# Minibinder mutations against an Actinomycetes flavin reductase family protein

Target sequence: MRRYPSGVTIVTMYSETGPVGFTASSFASISLDPPLVSFNIAHTSSSIRALHAADSLVIHFLGEHQQHLAQRFARAAHERFSDRSLWTRLDSGEPVLHGTPMWLRVIVDRLIPIGDHTLVIGLVTRVHTQAADEPAIAPLLYHDGRYHRPTPLED

Starting binder sequence: HVQYELISPEEYQRIQRRAFREAVRIVRRDRRRRGGDNYYDLEGDNEDDEDKLPKSLEFDVKQNKSLLKAALLLIAALSPAALYRPIPQ

Folding the sequences together gives this model.
Amino acid sequence: MRRYPSGVTIVTMYSETGPVGFTASSFASISLDPPLVSFNIAHTSSSIRALHAADSLVIHFLGEHQQHLAQRFARAAHERFSDRSLWTRLDSGEPVLHGTPMWLRVIVDRLIPIGDHTLVIGLVTRVHTQAADEPAIAPLLYHDGRYHRPTPLED
Amino acid sequence: HVQYELISPEEYQRIQRRAFREAVRIVRRDRRRRGGDNYYDLEGDNEDDEDKLPKSLEFDVKQNKSLLKAALLLIAALSPAALYRPIPQ
């Protein structure tokens, strides 16, 4: 059991049938050199086939005000990309969601089946981040089935 | 054994700004040295004023040690672990 909340991410990739993506709260940085990151995907996920076929993907870090985006990519798959104002494609093909504090483009390094999930290992090849000259955006957190933001002492 | 607490909003703002500024410095230096042989996108960058930061920073890592450092600084600053500090026992 983790001692503190997990950061919320959205993983996206492009398949032969179109854009695919899902919300993940299992992101971890696991190696510095080479720069490897990981996340889990359930074998029952609607995205599992696209994930197995993808060579590369994008991992988006969500800010504290983006709970609705996290919920969108946790609901029925057919609604995830229906709003074209939310996303665009990289020249390399992957869908990228607008407005997130940071995203990483990764190449799939390894897929490791573990029980009813697969652990995905990715090599970071591109970083995109927004400037911190606006008020800093704290990460959206997930703990015990609930989304949280770091809360100020007073509203 | 160690308990953690959430840092203040002002503190994580400082952490994120510091990481972004340092990553920009690294990417600018690498771009100068390599003459654009790698992918860089620094939206709104002002080459005449290095104290002015771009609106966004995007770059390919390509296992270059300096760009790797920039990537790791940004990932660490946005990691949930960066939001916590140990509580003294």

All structures and binding outcomes here are computer predictions, not measurements.

(1) The starting binder, the initial reference, receives phenylalanine in place of Leu74 and leucine in place of Pro80. Helical Leu74 touches target Thr129, and loop residue Pro80 touches target Gly7. The mutant is predicted to diminish binding. Phe74 adds target Met102, Leu80 shifts to target Ser6 and Leu141, and binder Gln16 loses a hydrogen bond. Crowding or a looser loop may be responsible.

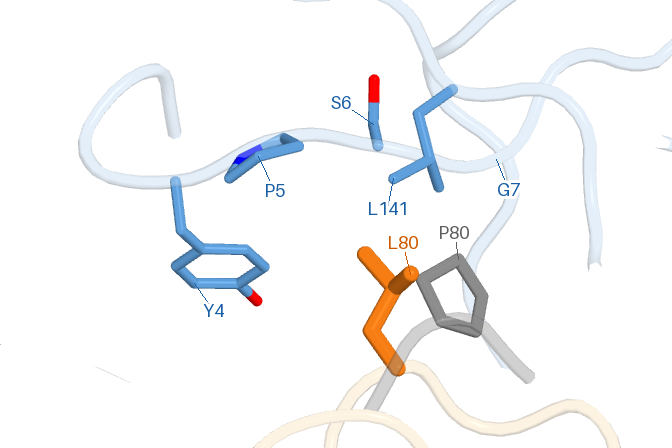
Leucine (orange) in place of binder Pro80 (gray), near target Ser6, Gly7 and Leu141 (blue). These views use one predicted model apiece and draw its polar contacts as dashes; the text counts only contacts that most of the models share.

(2) Histidine goes in place of Phe20 and glutamate in place of Leu78, helix residues that contact target Thr129 through Ala131 and Met102, respectively. The pair is predicted to destabilize the complex severely. No reliable bound arrangement emerges, perhaps because polar groups are costly to bury here.

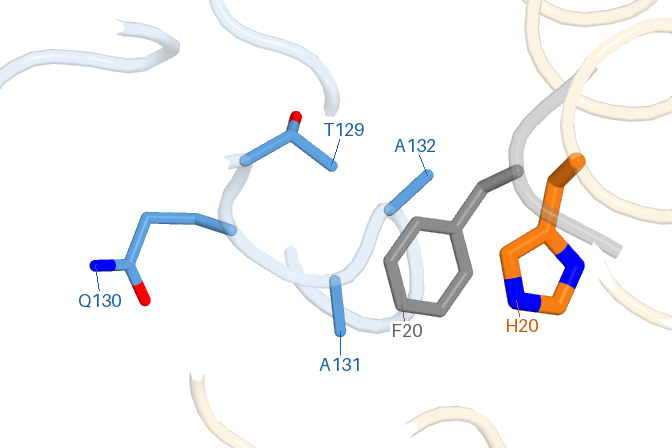
Histidine in place of binder Phe20, overlaid on the reference pose beside target Thr129 through Ala132.

(3) This mutant has arginine in place of Gln16 and tryptophan in place of Leu83. Helical Gln16 hydrogen-bonds to the target's Ile137 backbone, while loop residue Leu83 rests against target Pro139, Leu141 and Pro150. The mutant is predicted to boost binding and becomes the reference. Arg16 reaches the target's Gln130 backbone and Ala132, and Trp83 trades target Pro150 for Gly7. Longer reach may help, but neither mutation is tested alone.

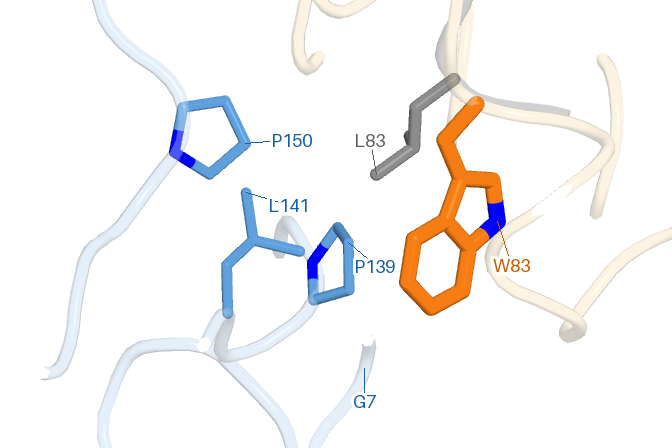
Tryptophan in place of binder Leu83, with target Gly7, Pro139, Leu141 and Pro150.

(4) Proline in place of Ser56 accompanies phenylalanine in place of Leu74. Ser56, on the strand that pairs with the target, touches target Gln130, and Leu74 meets target Val127 and Thr129. Predicted binding diminishes sharply, leaving no dependable pose. Proline lacks an amide hydrogen and may distort the strand, though Phe74 could also contribute.

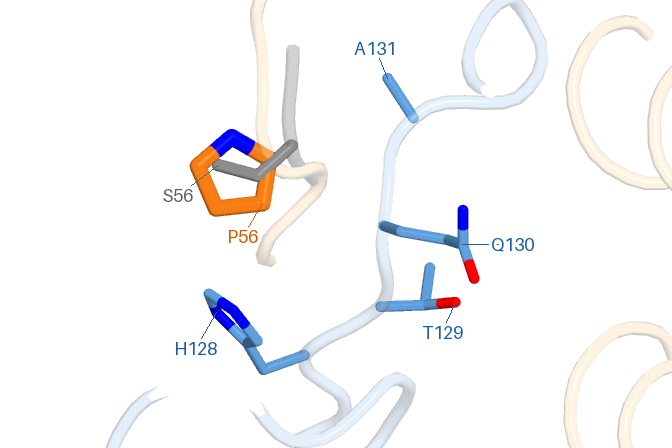
Proline in place of binder Ser56, beside target His128 through Ala131.

(5) The mutations are phenylalanine in place of Tyr4, a strand residue touching the target's own Tyr4, and glutamine in place of Leu68, a helix residue against target Asp33 and Pro35. Predicted binding is essentially unchanged, and the reference stays. Phe4 has no lasting contact and Gln68 keeps only Pro35. New nonpolar contacts from binder Ile75 and Leu78 may offset the losses.

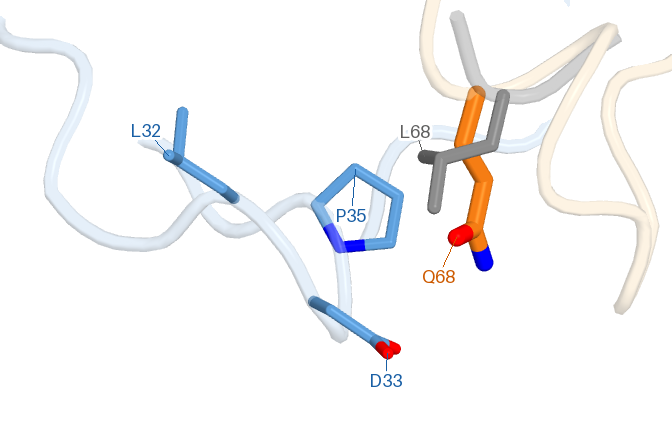
Glutamine in place of binder Leu68, near target Leu32, Asp33 and Pro35.

(6) Glutamate goes in place of Gln3, a loop residue touching target Arg2, and tyrosine in place of Leu74, which lies against target Val127 and Thr129. The mutant is predicted to destabilize the complex greatly. Glu3 loses its contact despite the complementary charge, Tyr74 swaps Val127 for target Met102, and two hydrogen bonds vanish elsewhere. The ring may fit poorly and displace the binder.

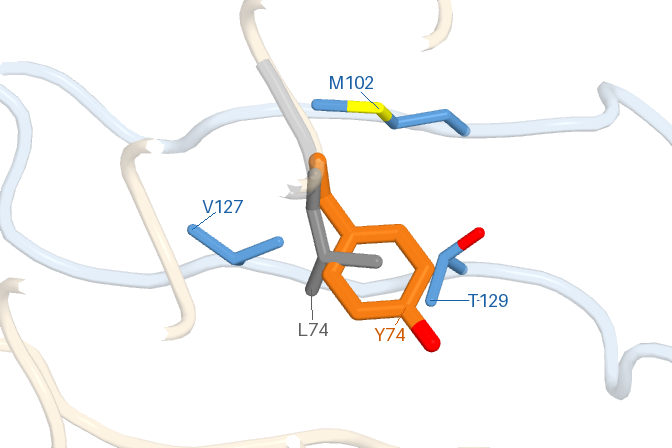
Tyrosine in place of binder Leu74, with target Met102, Val127 and Thr129.

(7) Threonine in place of Phe59 joins valine in place of Leu74. Both original residues touch target Val127, with which strand residue Phe59 also shares a backbone hydrogen bond. The mutations are predicted to diminish binding drastically. No trustworthy pose remains, possibly because the smaller side chains leave a gap over Val127.

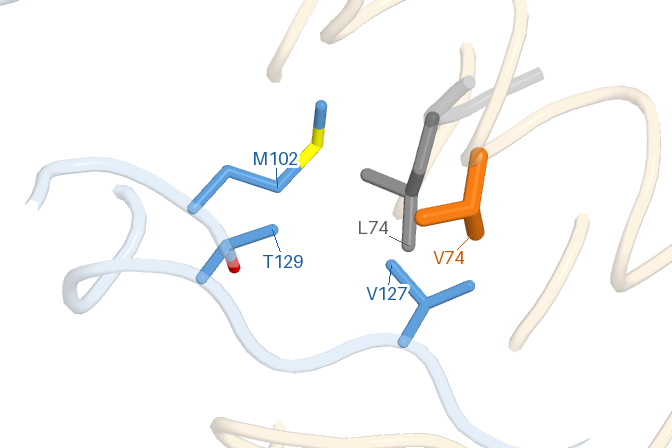
Valine in place of binder Leu74, near target Met102, Val127 and Thr129.

(8) Arginine goes in place of both Pro9, a helix residue touching target Ala138, and Asp60, a strand residue forming salt bridges with target Arg105 and Arg126. This is predicted to destabilize the complex. Arg9 and Arg60 pair with target Glu64 and Asp91, respectively, but lie near target Arg149 and Arg126. Repulsion and the lost bridges probably outweigh the new pairings.

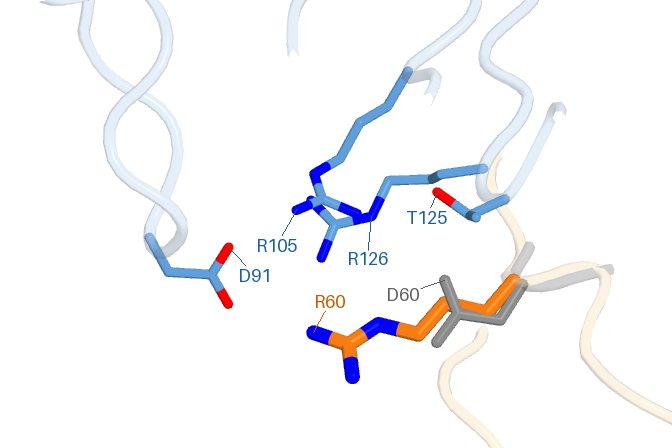
Arginine in place of binder Asp60, among target Asp91, Arg105 and Arg126.

(9) This mutant carries aspartate in place of Glu5, leucine in place of Glu58 and valine in place of Leu68. Strand residue Glu5 touches target Leu153, and Leu68 touches target Asp33 and Pro35. Glu58, on the pairing strand, meets target Trp103, salt-bridges Arg126 and hydrogen-bonds to His128. Predicted binding diminishes. Leu58 keeps its neighbors without the polar bonds, a plausible cost, although Asp5 also disengages and Val68 loses Asp33.

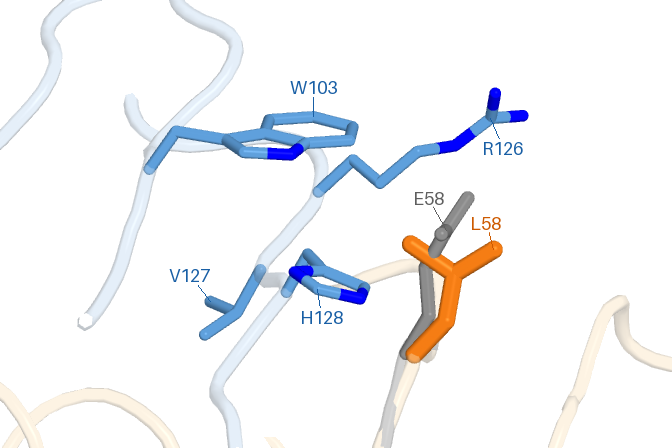
Leucine in place of binder Glu58, with target Trp103, Arg126 and His128.

(10) Histidine goes in place of Asp60, the partner of target Arg105 and Arg126, and phenylalanine in place of Ile75, a helix residue against target Leu104 and Val124. A large destabilization is predicted. His60 touches Arg126 but forms neither salt bridge, while Phe75 adds target Met102. Lost charge pairing, an oversized ring or both could explain it.

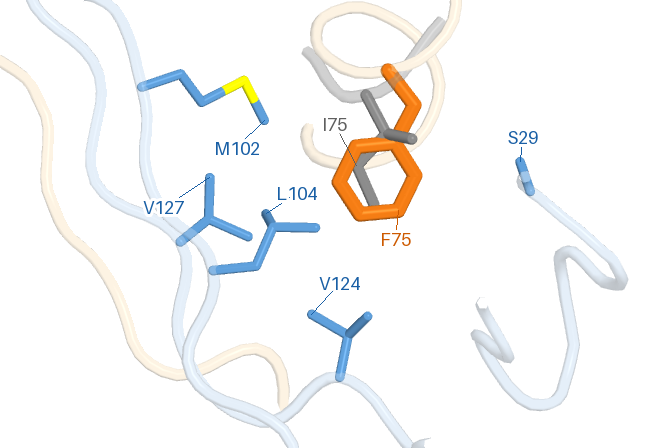
Phenylalanine in place of binder Ile75, near target Met102, Leu104 and Val124.

(11) Phenylalanine in place of Tyr4 comes with tryptophan in place of Tyr12 and aspartate in place of Glu58. Binder Tyr4 touches target Tyr4, helical Tyr12 covers target Ile137 through Pro139, and Glu58 engages target Trp103, Arg126 and His128. The combination is predicted to diminish binding. Both rings keep their partners, and Asp58 retains its polar bonds but misses Trp103. Binder Tyr39 and Asp60 lose their interactions with target Arg126, so the shorter acid may unsettle that network.

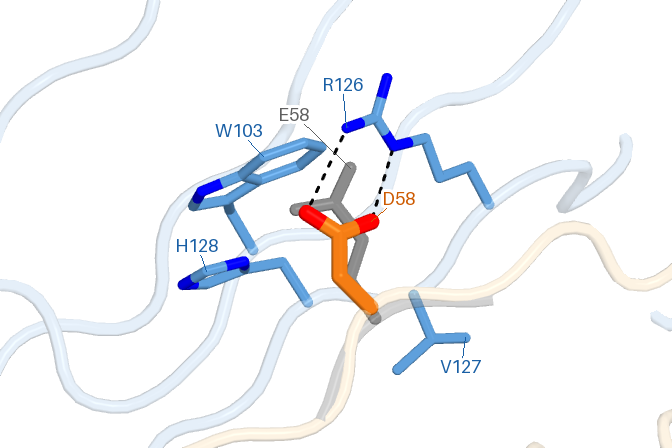
Aspartate in place of binder Glu58, beside target Trp103, Arg126 and His128.

(12) Leucine goes in place of Phe59, which covers target Val127, and phenylalanine in place of Leu72, a helix residue touching target Leu32. The exchange is predicted to destabilize the complex strongly. Leu59 keeps the backbone bond but loses the side-chain contact, while Phe72 still meets Leu32. Strand pairing alone appears insufficient.

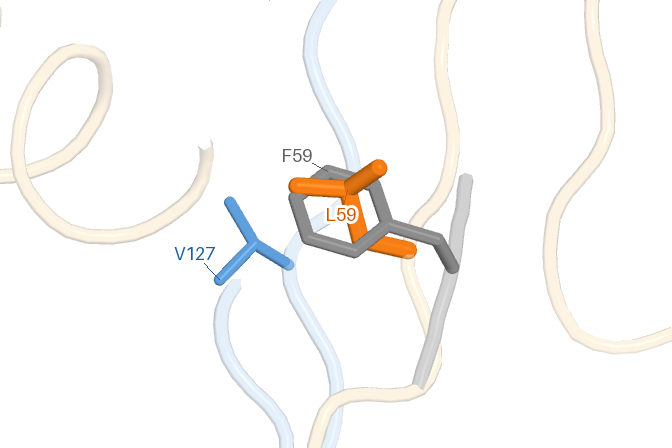
Leucine in place of binder Phe59, next to target Val127.

(13) Methionine stands in place of both Phe59 and Leu74, two neighbors of target Val127. Predicted binding diminishes steeply. Met59 preserves both interactions with Val127, but Met74 touches only target Thr129, and binder Asp60 loses its bridge to target Arg126. Flexible chains may support this patch less well than the original shapes.

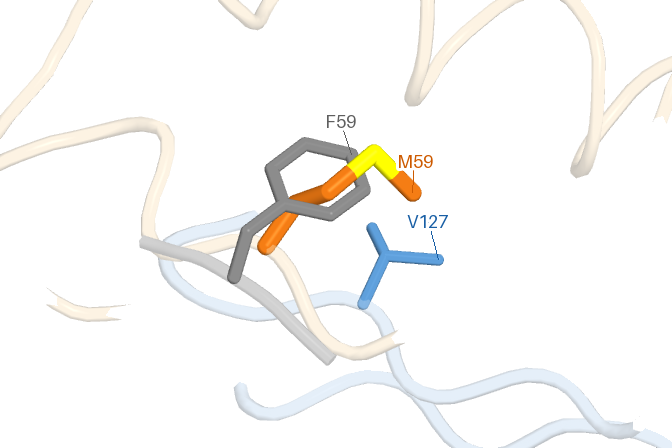
Methionine in place of binder Phe59, beside target Val127.

(14) Glutamate goes in place of Arg33, a helix residue without persistent target contact, and leucine in place of Trp83, which touches target Gly7, Pro139 and Leu141. The mutant is predicted to stabilize the complex and becomes the reference. Leu83 regains target Pro150, and binder Leu6 picks up target Thr151 and Pro152. Glu33 stays unengaged, so contacts cannot explain any effect it has. Tryptophan appears dispensable, hinting that Arg16 helped in mutant 3.

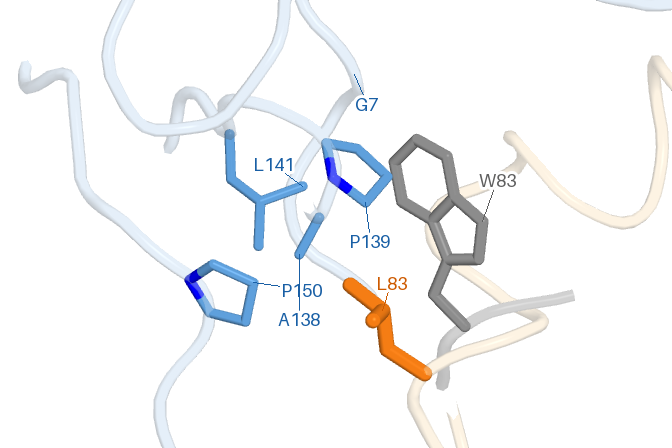
Leucine in place of binder Trp83, among target Gly7, Pro139, Leu141 and Pro150.

(15) This mutant combines alanine in place of Val2, tyrosine in place of Phe20 and glutamine in place of Leu68. Loop residue Val2 has no regular partner, Phe20 lies along target Thr129 through Ala131, and Leu68 meets target Asp33 and Pro35. The mutations are predicted to boost binding, and all three enter the reference. Contacts are unchanged and do not explain the gain, though more polar side chains may suit these partly polar surfaces.

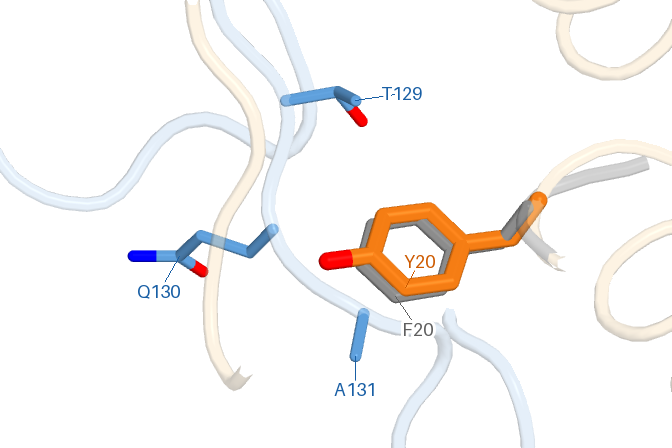
Tyrosine in place of binder Phe20, along target Thr129, Gln130 and Ala131.

(16) Lysine goes in place of Leu57 and asparagine in place of Phe59, strand residues that engage target Thr129 and Val127, respectively, through both backbone and side chain. The pair is predicted to destabilize the complex severely. No credible pose results, probably because the strand loses its nonpolar face.

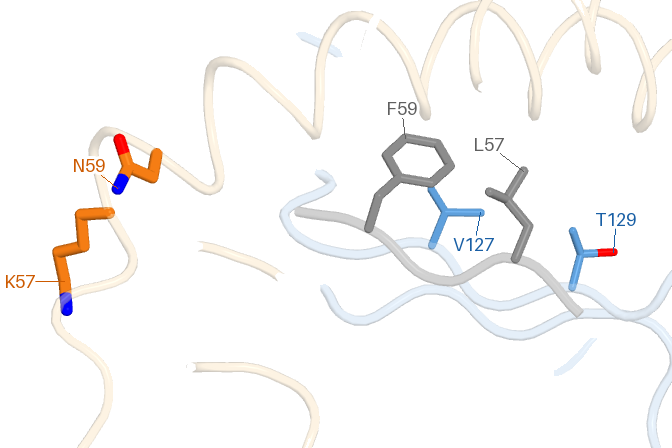
Lysine and asparagine in place of binder Leu57 and Phe59, overlaid on the reference pose near target Val127 and Thr129.

Mutant 15 is the best overall, with predicted binding far above that of the start. It carries Ala2, Arg16, Tyr20, Glu33 and Gln68, with position 83 back to leucine.

Final binder sequence: HAQYELISPEEYQRIRRRAYREAVRIVRRDRRERGGDNYYDLEGDNEDDEDKLPKSLEFDVKQNKSLQKAALLLIAALSPAALYRPIPQ

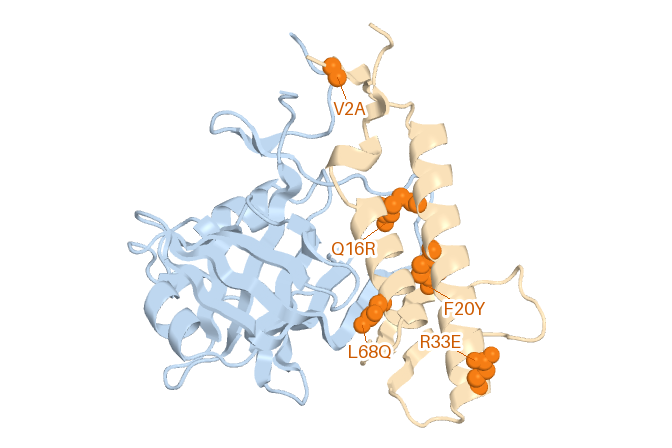
The final complex, with the target pale blue, the binder pale orange and side chains that differ from the start as orange spheres.

The predictions favor a binder whose residues 55 to 61 pair backbone to backbone with target Thr125 through Ala131. Leu57 and Phe59 provide nonpolar cover for target Thr129 and Val127, while the acids Glu58 and Asp60 engage target Arg126, with glutamate long enough to reach target Trp103. On the binder's second helix, aliphatic Leu72, Leu74, Ile75 and Leu78 suit the surface around target Leu32, Met102, Leu104 and Thr129. Its first helix offers aromatic Tyr12 and Tyr20 and hydrogen-bonding Gln13 and Arg16 to target residues 129 to 139. Leucine suffices at binder position 83, and position 68 accepts glutamine.

The predictions disfavor proline in the pairing strand, loss of either acid, and polar or charged replacements on the nonpolar face. Every mutant altering binder Phe59 or Leu74 is predicted to diminish binding, even with hydrophobic substitutes. Because mutations always come in combination, each single-position preference remains an inference.